User: I have an antibody Fv against an RNA polymerase sigma subunit from Paenibacillus, possibly just one domain.

Target: MENELQVLMNNYNCVENTFIHKLSEESFFDFPSFWDYYNSVRVVIKETIDKPLDREISRAISFTHAKILEHIIWEYSDNNLGQIKNFPFDKLHLIIERLSFLVDGYFQGYLIDESNFDEELQNPLFNENV

Starting design: VH: EVQLQQPGPVLVKPGASVRMSCKASGYIFTRKNLNWVKQSHGKSLEWIGIIDPSFGYTKYNQKFKGKATLTVDTSSSTAYMELNSLTSEDSAVYYCTRNRGFGFDAVILHYWGQGTSVTVSS VL: DVVLTQTPLSLPVNIGDQASISCKSTKSLLKPYGQIFFDWYLQKPGQSPQLLIYLVSVRASGVPDRFSGSGSGTDFTLKISRVEAEDLGVYYCFQGQMPPTFGSGTKLEIK

Modelled complex:
């Protein structure tokens, strides 16, 4: 968990090579770092599922989620001056769905089995597993 | 490219006020917090305060409460700092600087303006 | 408020030397989950400060790997493995928790 918690906090702090840094500072939707973030938060949830909610982890997950949604919403703004490269318009609803279950799962104490998600957006960590 | 454009040197009289600008470009102004930093000649750097451009919320270094006022104009992507009741101790270079992360209670000063030199003389 | 004490205040070096700058905090900066808001800034002559190292040890974009940061709780170190001419200037340590505070600076200069 220590590495995965570091990935979460590095996204929150907008460290170079993180998903949120590429999204917010480089205007680029990078799938490899998206999955690194997503899968790291899955590990954080799994390892904290039976523990009281931690204010600092809760803040990092919630703010990072909100910032991702803000950038998504912005892509549909009439005044969007910082268009995001490689933006996944055709898979966006699947991305939003996963992120919604991720955040709810943290607060409620559950993880959705990756096999239950739509095959059009596959988590590369789980492609060869059920 | 993120840029913070600050005006050139200003000369002001004791007791006056000065308002200096920080025009942001290369990012969405309301998405990142801005800080102000004082550098006195021959002295180290001092953090003045932070402003959240989305809501206008501010925190100040206690030393600068009542001296400095931070505001924003989101329509022009510009932050402002006003210093009142100027004395020779206010002569310094003043930087605006933008956070790396999203925090309001902890900061990493990623991008810096070139600074505005303020000289208070009789 | 957190006070940061830098040593040395002046560090004369030859090009190619190793350099080491120390910064001590009056309070532990350790937070839960290991995040420490502690940075190093370099101010070259006539320029604004620039972020060099953040979160103790993370190099900012474009910073050469001859720069390294380390430390824990109260004791922090910046090392330069081989000083080059462009490294000259004043180095400031910084803690980013409210209220943020700077060290007094270390001038890296040629002997």
């Amino acid at each position: 968990m220590e590495n995965e918690l570091q990935v979460l906090m590095n996204n929150y702090n907008c460290v170079e090579n993180t998903f949120i840094h590429k999204l917010s500072e480089e205007s680029f939707f990078d799938f490899p770092s998206f999955w690194d973030y997503y899968n790291s938060v899955r590990v954080v949830i799994k390892e904290t599922i039976d523990k009281p909610l931690d204010r600092e982890i809760s803040r990092a997950i919630s703010f990072t989620h909100a910032k991702i949604l803000e950038h998504i919403i912005w892509e549909y703004s009439d005044n969007n001056l910082g268009q995001i490269k490689n933006f996944p318009f055709d898979k966006l609803h699947l991305i939003i769905e996963r992120l919604s279950f991720l955040v709810d799962g943290y607060f409620q104490g559950y993880l959705i089995d990756e096999s239950n998600f739509d095959e059009e957006l596959q988590n590369p960590l789980f492609n060869e597993n059920v | 490219e993120v840029q913070l454009q600050q005006p050139g040197p200003v000369l002001v009289k004791p007791g006056a006020s000065v308002r200096m600008s920080c025009k942001a470009s290369g990012y969405i102004f309301t998405r990142k917090n801005l800080n102000w930093v004082k550098q006195s000649h021959g002295k180290s750097l001092e953090w003045i305060g932070i402003i959240d451009p989305s809501f206008g919320y501010t925190k100040y270094n206690q030393k600068f409460k009542g001296k400095a006022t931070l505001t924003v104009d989101t329509s022009s992507s510009t932050a402002y700092m006003e210093l009142n009741s100027l004395t020779s101790e206010d002569s310094a270079v003043y930087y605006c600087t933008r956070n790396r992360g999203f925090g309001f209670d902890a900061v990493i000063l990623h991008y810096w303006g070139q600074g505005t030199s303020v000289t208070v003389s009789s | 408020d957190v006070v940061l004490t830098q040593t040395p205040l002046s560090l004369p070096v030859n090009i190619g030397d190793q350099a080491s700058i120390s910064c001590k905090s009056t309070k532990s900066l350790l937070k839960p989950y290991g995040q420490i808001f502690f940075d190093w800034y370099l101010q070259k002559p006539g320029q604004s400060p620039q972020l060099l190292i953040y979160l103790v040890s993370v190099r900012a974009s474009g910073v050469p790997d001859r720069f390294s940061g380390s430390g824990s709780g109260t004791d922090f170190t910046l090392k330069i493995s081989r000083v080059e001419a462009e490294d000259l200037g004043v180095y400031y340590c910084f803690q980013g928790q409210m209220p943020p505070t700077f060290g007094s600076g270390t001038k890296l200069e040629i002997k």

How does it sit?

Reply: Numbering runs sequentially along each chain. The structures and binding changes I describe are computed, not measured.

The site is mostly helical. VH Phe102, in CDR-H3, rests against target Ile20 and Lys67, and VH Ile28 against Trp74. Salt bridges join VH Arg31 to target Glu70, Lys32 and Arg98 to Glu25, Arg100 to Glu16, and Asp105 to Arg59. VL Tyr33, Gln35 and Phe37 cover target Leu5, Met9, Asn13 and Ile57, while VL Tyr54 and Ser61 meet the loop carrying Val15 and Glu16.

User: Should I expect leucine in place of VL Tyr54 to leave binding intact, or change it?

Reply: Change it for the worse, by prediction. This framework tyrosine lies against target Val15 and hydrogen-bonds to Glu16 and its backbone. Leucine cannot supply those bonds, though the variant's pose is too uncertain to confirm a cause.

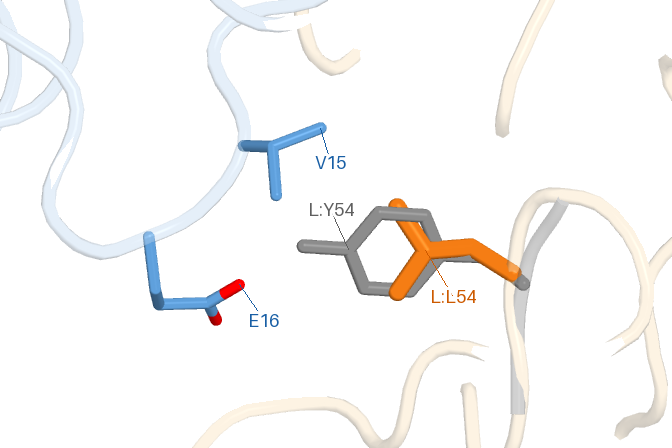
Leucine in place of VL Tyr54 near Val15 and Glu16, with the old side chain gray, the new orange and target residues blue. Here and below, any dashes link polar atoms that lie close in one sampled model; the description keeps to bonds found in a majority of the models.

User: Does arginine in place of VH Ile28 impair binding?

Reply: No, predicted binding is left intact. This CDR-H1 arginine keeps target Trp74 and adds Leu81, while VH Arg31 trades its Glu70 salt bridge for contact with His71. The starting design remains the parent.

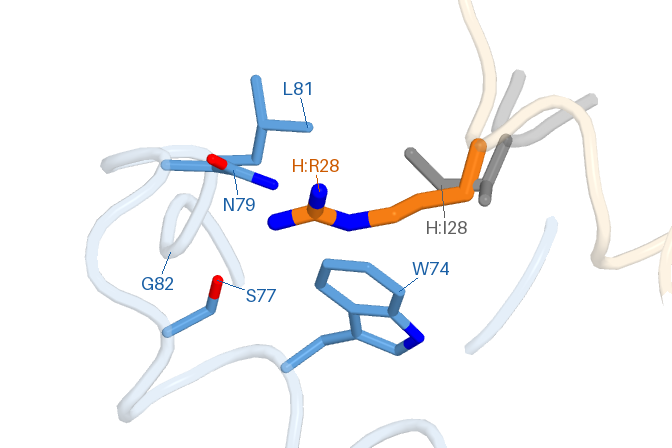
Arginine in place of VH Ile28, near target Trp74 and Leu81.

User: I'm considering ordering serine in place of VL Leu55 with threonine in place of VL Ser61. Better or worse than the parent?

Reply: Far worse, in the prediction. In CDR-L2, Leu55 grazes target Asn10, Asn13 and Val15, and Ser61's backbone hydrogen-bonds to Glu16. The variant has no reliable pose, and neither change can be blamed individually.

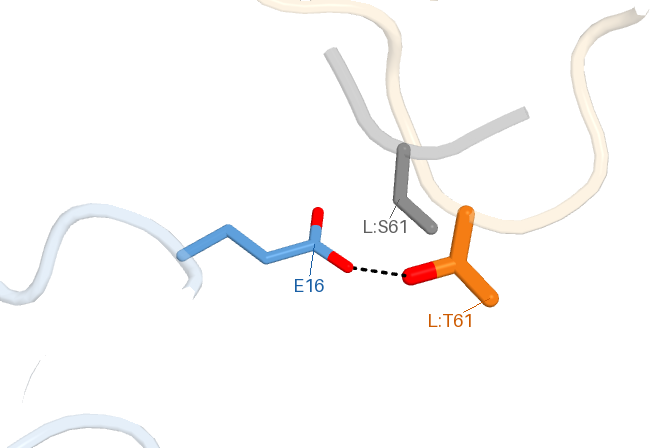
Threonine in place of VL Ser61, near target Glu16.

User: Does leucine in place of VL Ala60 reduce binding?

Reply: No, computed binding holds. Either residue only brushes target Glu16, so the extra bulk apparently finds nothing to fill. VH Arg31 loses its Glu70 salt bridge without evident cost. The parent stays.

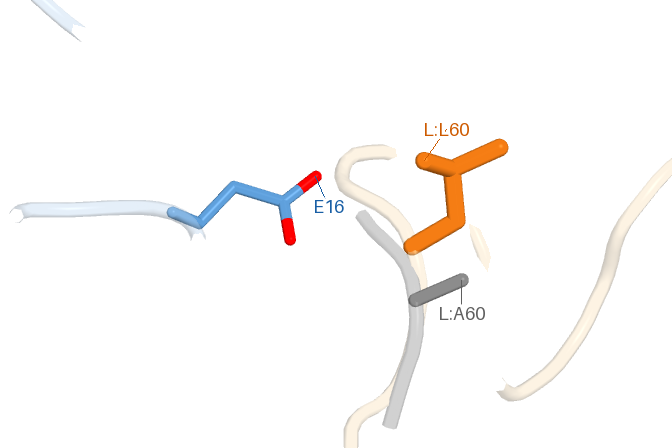
Leucine in place of VL Ala60, near target Glu16.

User: Is binding worse or better with methionine in place of VL Leu55?

Reply: Neither; it is predicted unchanged. Methionine, similarly hydrophobic, still lightly touches target Asn13 and Val15, and is not kept.

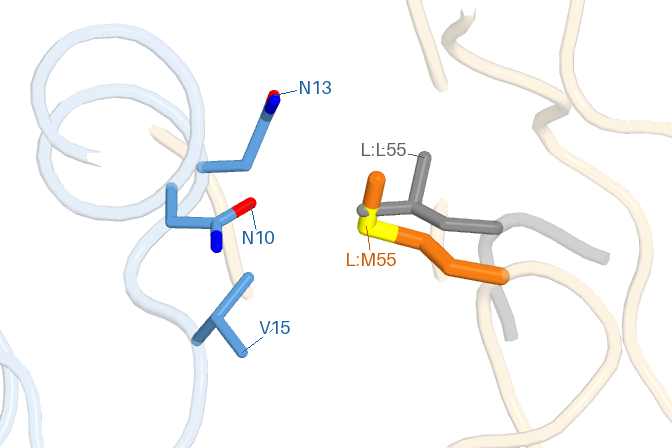
Methionine in place of VL Leu55, near target Asn10, Asn13 and Val15.

User: Would leucine in place of VH Gly103 leave binding intact, or change it?

Reply: Change it for the better, as modelled. Glycine makes no lasting contact, whereas leucine nestles against target Tyr12 and Phe63, probably covering exposed aromatic surface. Neighbouring VH Phe102 gains Ser24 and His71, although VH Ile28 leaves Trp74 and VH Arg31 loses its salt bridge. This becomes the parent.

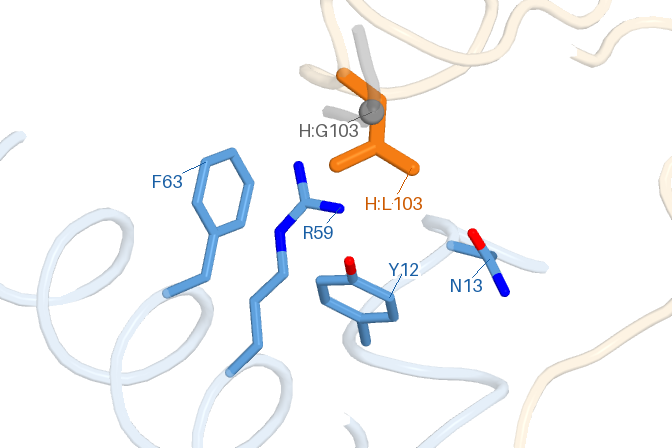
Leucine in place of VH Gly103, near target Tyr12 and Phe63.

User: On this parent, does arginine in place of VH Ile28 impair binding?

Reply: No, it is expected to stay about the same. Isoleucine now only skims target Asn80 to Gly82; arginine reaches Trp74 and Leu81 and hydrogen-bonds to Asn79's backbone. Added contacts need not bring a gain, and isoleucine stays.

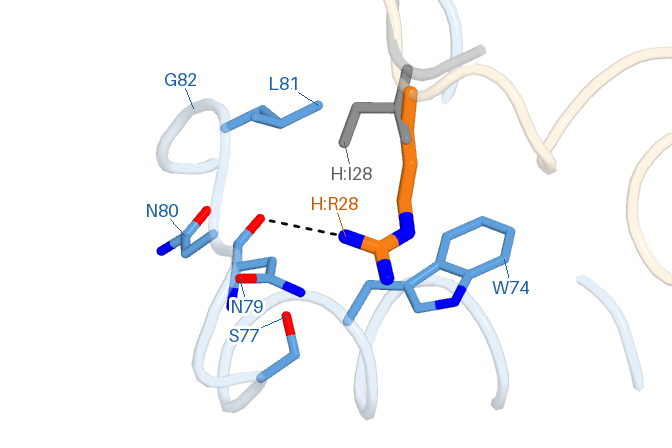
Arginine in place of VH Ile28, near target Trp74, Asn79 and Leu81.

User: Suppose I order serine in place of VH Arg100 with valine in place of VH Leu103. Better or worse than the parent?

Reply: Worse; predicted binding drops. Serine gives up arginine's salt bridge to target Glu16 and hydrogen bonds to His21 and Cys14's backbone. Valine still meets Tyr12 and Phe63, but is shorter than leucine. Either change could be responsible.

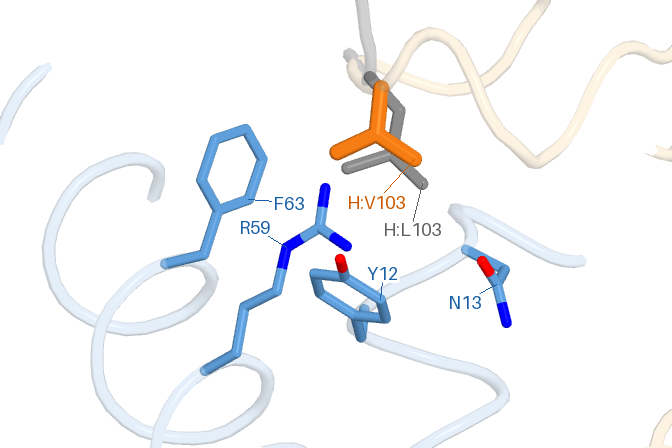
Valine in place of VH Leu103, near target Tyr12 and Phe63.

User: Does tyrosine in place of VH Ile28, with lysine in place of VH Arg31, reduce binding?

Reply: Yes, the prediction says it does. Tyrosine settles against target Leu81 and Gly82, bonding to the latter's backbone, while lysine keeps arginine's Trp74 contact and adds His71. These contacts don't explain the decline.

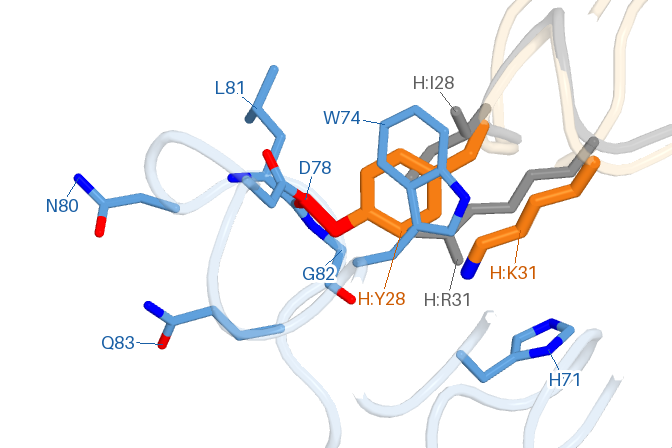
Tyrosine in place of VH Ile28 and lysine in place of VH Arg31, near target His71, Trp74, Leu81 and Gly82.

User: Is binding worse or better with tyrosine in place of VH Phe102 and arginine in place of VL Tyr33?

Reply: Worse, as computed. Tyrosine keeps target Phe63 and Lys67, swaps Ser24 for Cys14, and hydrogen-bonds to His71. Arginine, in CDR-L1, forms a salt bridge with Asp54 but loses Leu5. The polar gains may not repay the altered packing, though the changes cannot be separated.

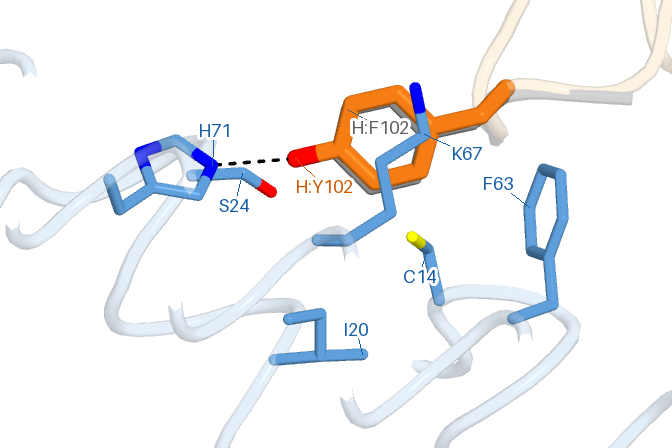
Tyrosine in place of VH Phe102, near target Phe63, Lys67 and His71.

User: Should I expect tyrosines in place of VH Lys32 and VH Asp105 to leave binding intact?

Reply: No, expect a large change for the worse. Lys32 pairs with target Glu25 and Asp105 with Arg59, and neutral tyrosine can form neither salt bridge. That plausibly explains it, but the pose is uncertain and each change's share unknown.

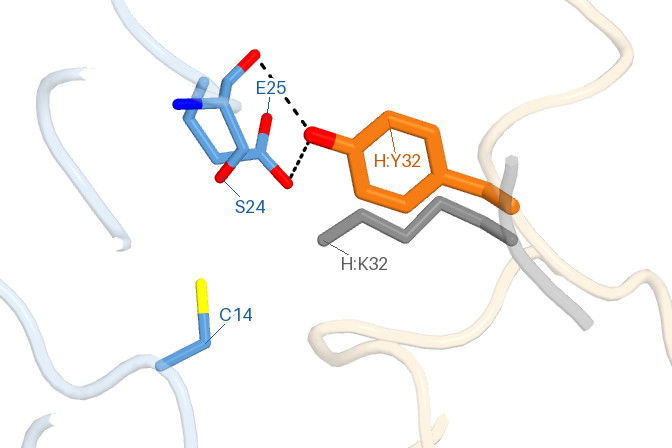
Tyrosine in place of VH Lys32, near target Ser24 and Glu25.

User: Does isoleucine in place of VH Leu103 impair binding?

Reply: Yes, predicted binding is impaired. Isoleucine keeps target Tyr12 but loses Phe63, and VL Gln35 drops a hydrogen bond to Asn10. Isoleucine is the same size but branches nearer the backbone, so shape seems to matter here.

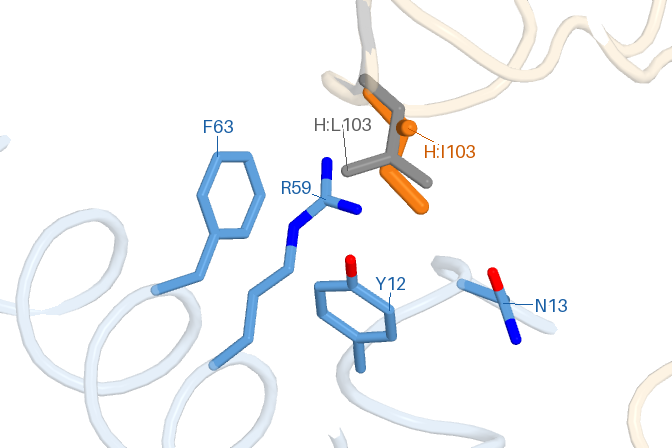
Isoleucine in place of VH Leu103, near target Tyr12 and Phe63.

User: I'm weighing phenylalanine in place of VH Arg31 with leucine in place of VH Arg100. Better or worse than the parent?

Reply: Better; predicted binding improves. Where Arg31 lies against target Trp74, phenylalanine spans Glu70, His71 and Trp74, a ring among rings. Leucine surrenders Arg100's polar bonds and makes only glancing contact. Meanwhile VH Ile28 regains Trp74, and VH Phe102 picks up Cys14 and Ile20. Improved packing may outweigh the lost bonds, but the credit belongs to the pair. Both carry into the new parent.

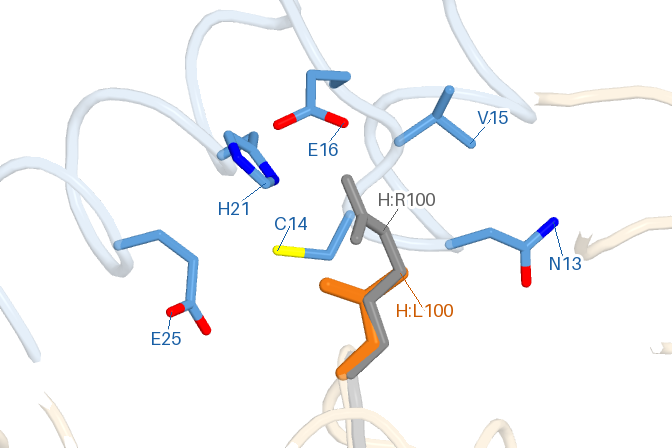
Leucine in place of VH Arg100, near target Cys14, Glu16, His21 and Glu25.

User: Does glycine in place of VH Leu103, with lysine in place of VL Tyr54, reduce binding?

Reply: Yes, sharply, as modelled. Glycine abandons target Tyr12 and Phe63, undoing an earlier gain. Lysine keeps Val15 and forms a salt bridge with Glu16, but loses the hydrogen bond to its backbone. Lysine's own effect is unresolved.

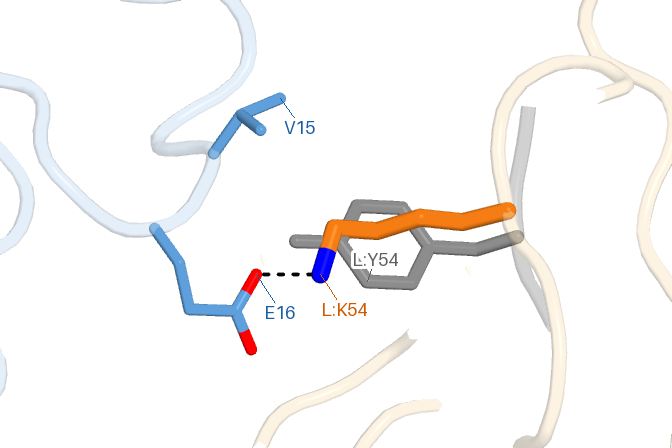
Lysine in place of VL Tyr54, near target Val15 and Glu16.

User: Is binding worse or better with tryptophan in place of VL Tyr54?

Reply: Much worse, by prediction. Tryptophan still contacts target Val15 but loses the hydrogen bond to Glu16's backbone. Together with the leucine variant, this suggests that the loop needs tyrosine's precisely placed hydroxyl.

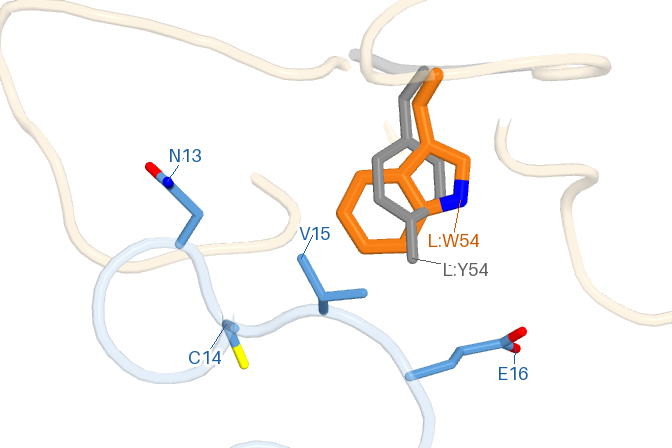
Tryptophan in place of VL Tyr54, near target Val15 and Glu16.

User: Would aspartate in place of VH Lys32 leave binding intact, or change it?

Reply: Change it for the worse, as computed. The salt bridge with target Glu25 gives way to neighbouring negative charges, which probably repel. VH Phe102 also loses His71. Lysine stays.

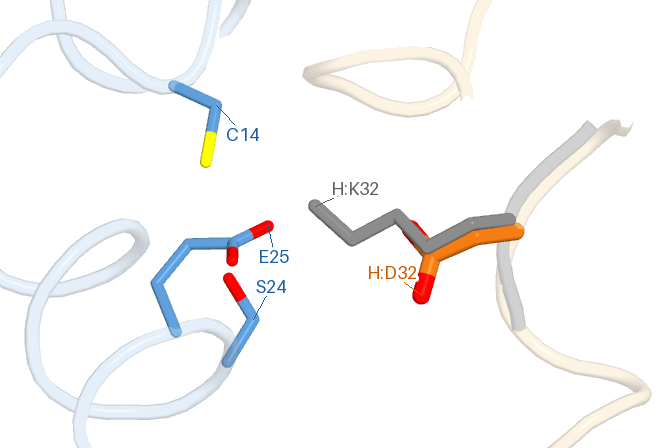
Aspartate in place of VH Lys32, near target Ser24 and Glu25.

User: Which design comes out best, and what does this target want?

Reply: The one with VH Phe31, Leu100 and Leu103, predicted to bind far better than the start, with a confidently modelled interface.

Final design: VH: EVQLQQPGPVLVKPGASVRMSCKASGYIFTFKNLNWVKQSHGKSLEWIGIIDPSFGYTKYNQKFKGKATLTVDTSSSTAYMELNSLTSEDSAVYYCTRNLGFLFDAVILHYWGQGTSVTVSS VL: DVVLTQTPLSLPVNIGDQASISCKSTKSLLKPYGQIFFDWYLQKPGQSPQLLIYLVSVRASGVPDRFSGSGSGTDFTLKISRVEAEDLGVYYCFQGQMPPTFGSGTKLEIK

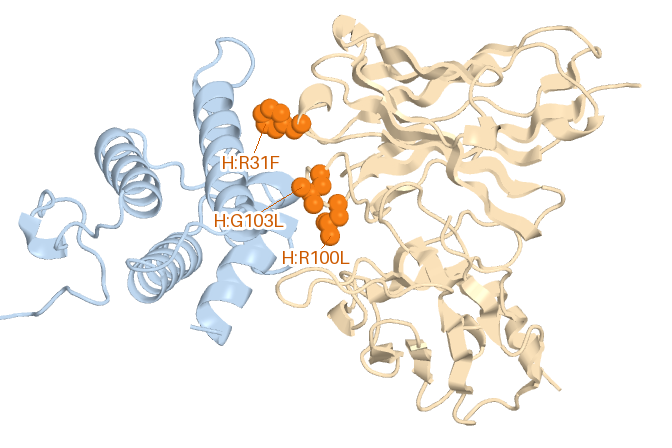
The final complex, with target pale blue, binder pale orange and changed side chains as orange spheres.

The predictions favor hydrophobic packing from VH: leucine at 103 against target Tyr12 and Phe63, Phe102 between Ile20, Lys67 and His71, and Phe31 against His71 and Trp74, the last supported only alongside Leu100. They favor keeping complementary charges, with VH Lys32 and Arg98 facing Glu25 and VH Asp105 facing Arg59. In VL, they favor tyrosine at 54, bonded to the target's Glu16 backbone, while Tyr33, Gln35, Phe37 and Ser61 complete the interface.

Arginine at VH 28, methionine at VL 55 and leucine at VL 60 appear tolerated without benefit. The predictions argue against glycine or isoleucine at VH 103, a negative charge at VH 32, and replacing VL Tyr54, even with another aromatic.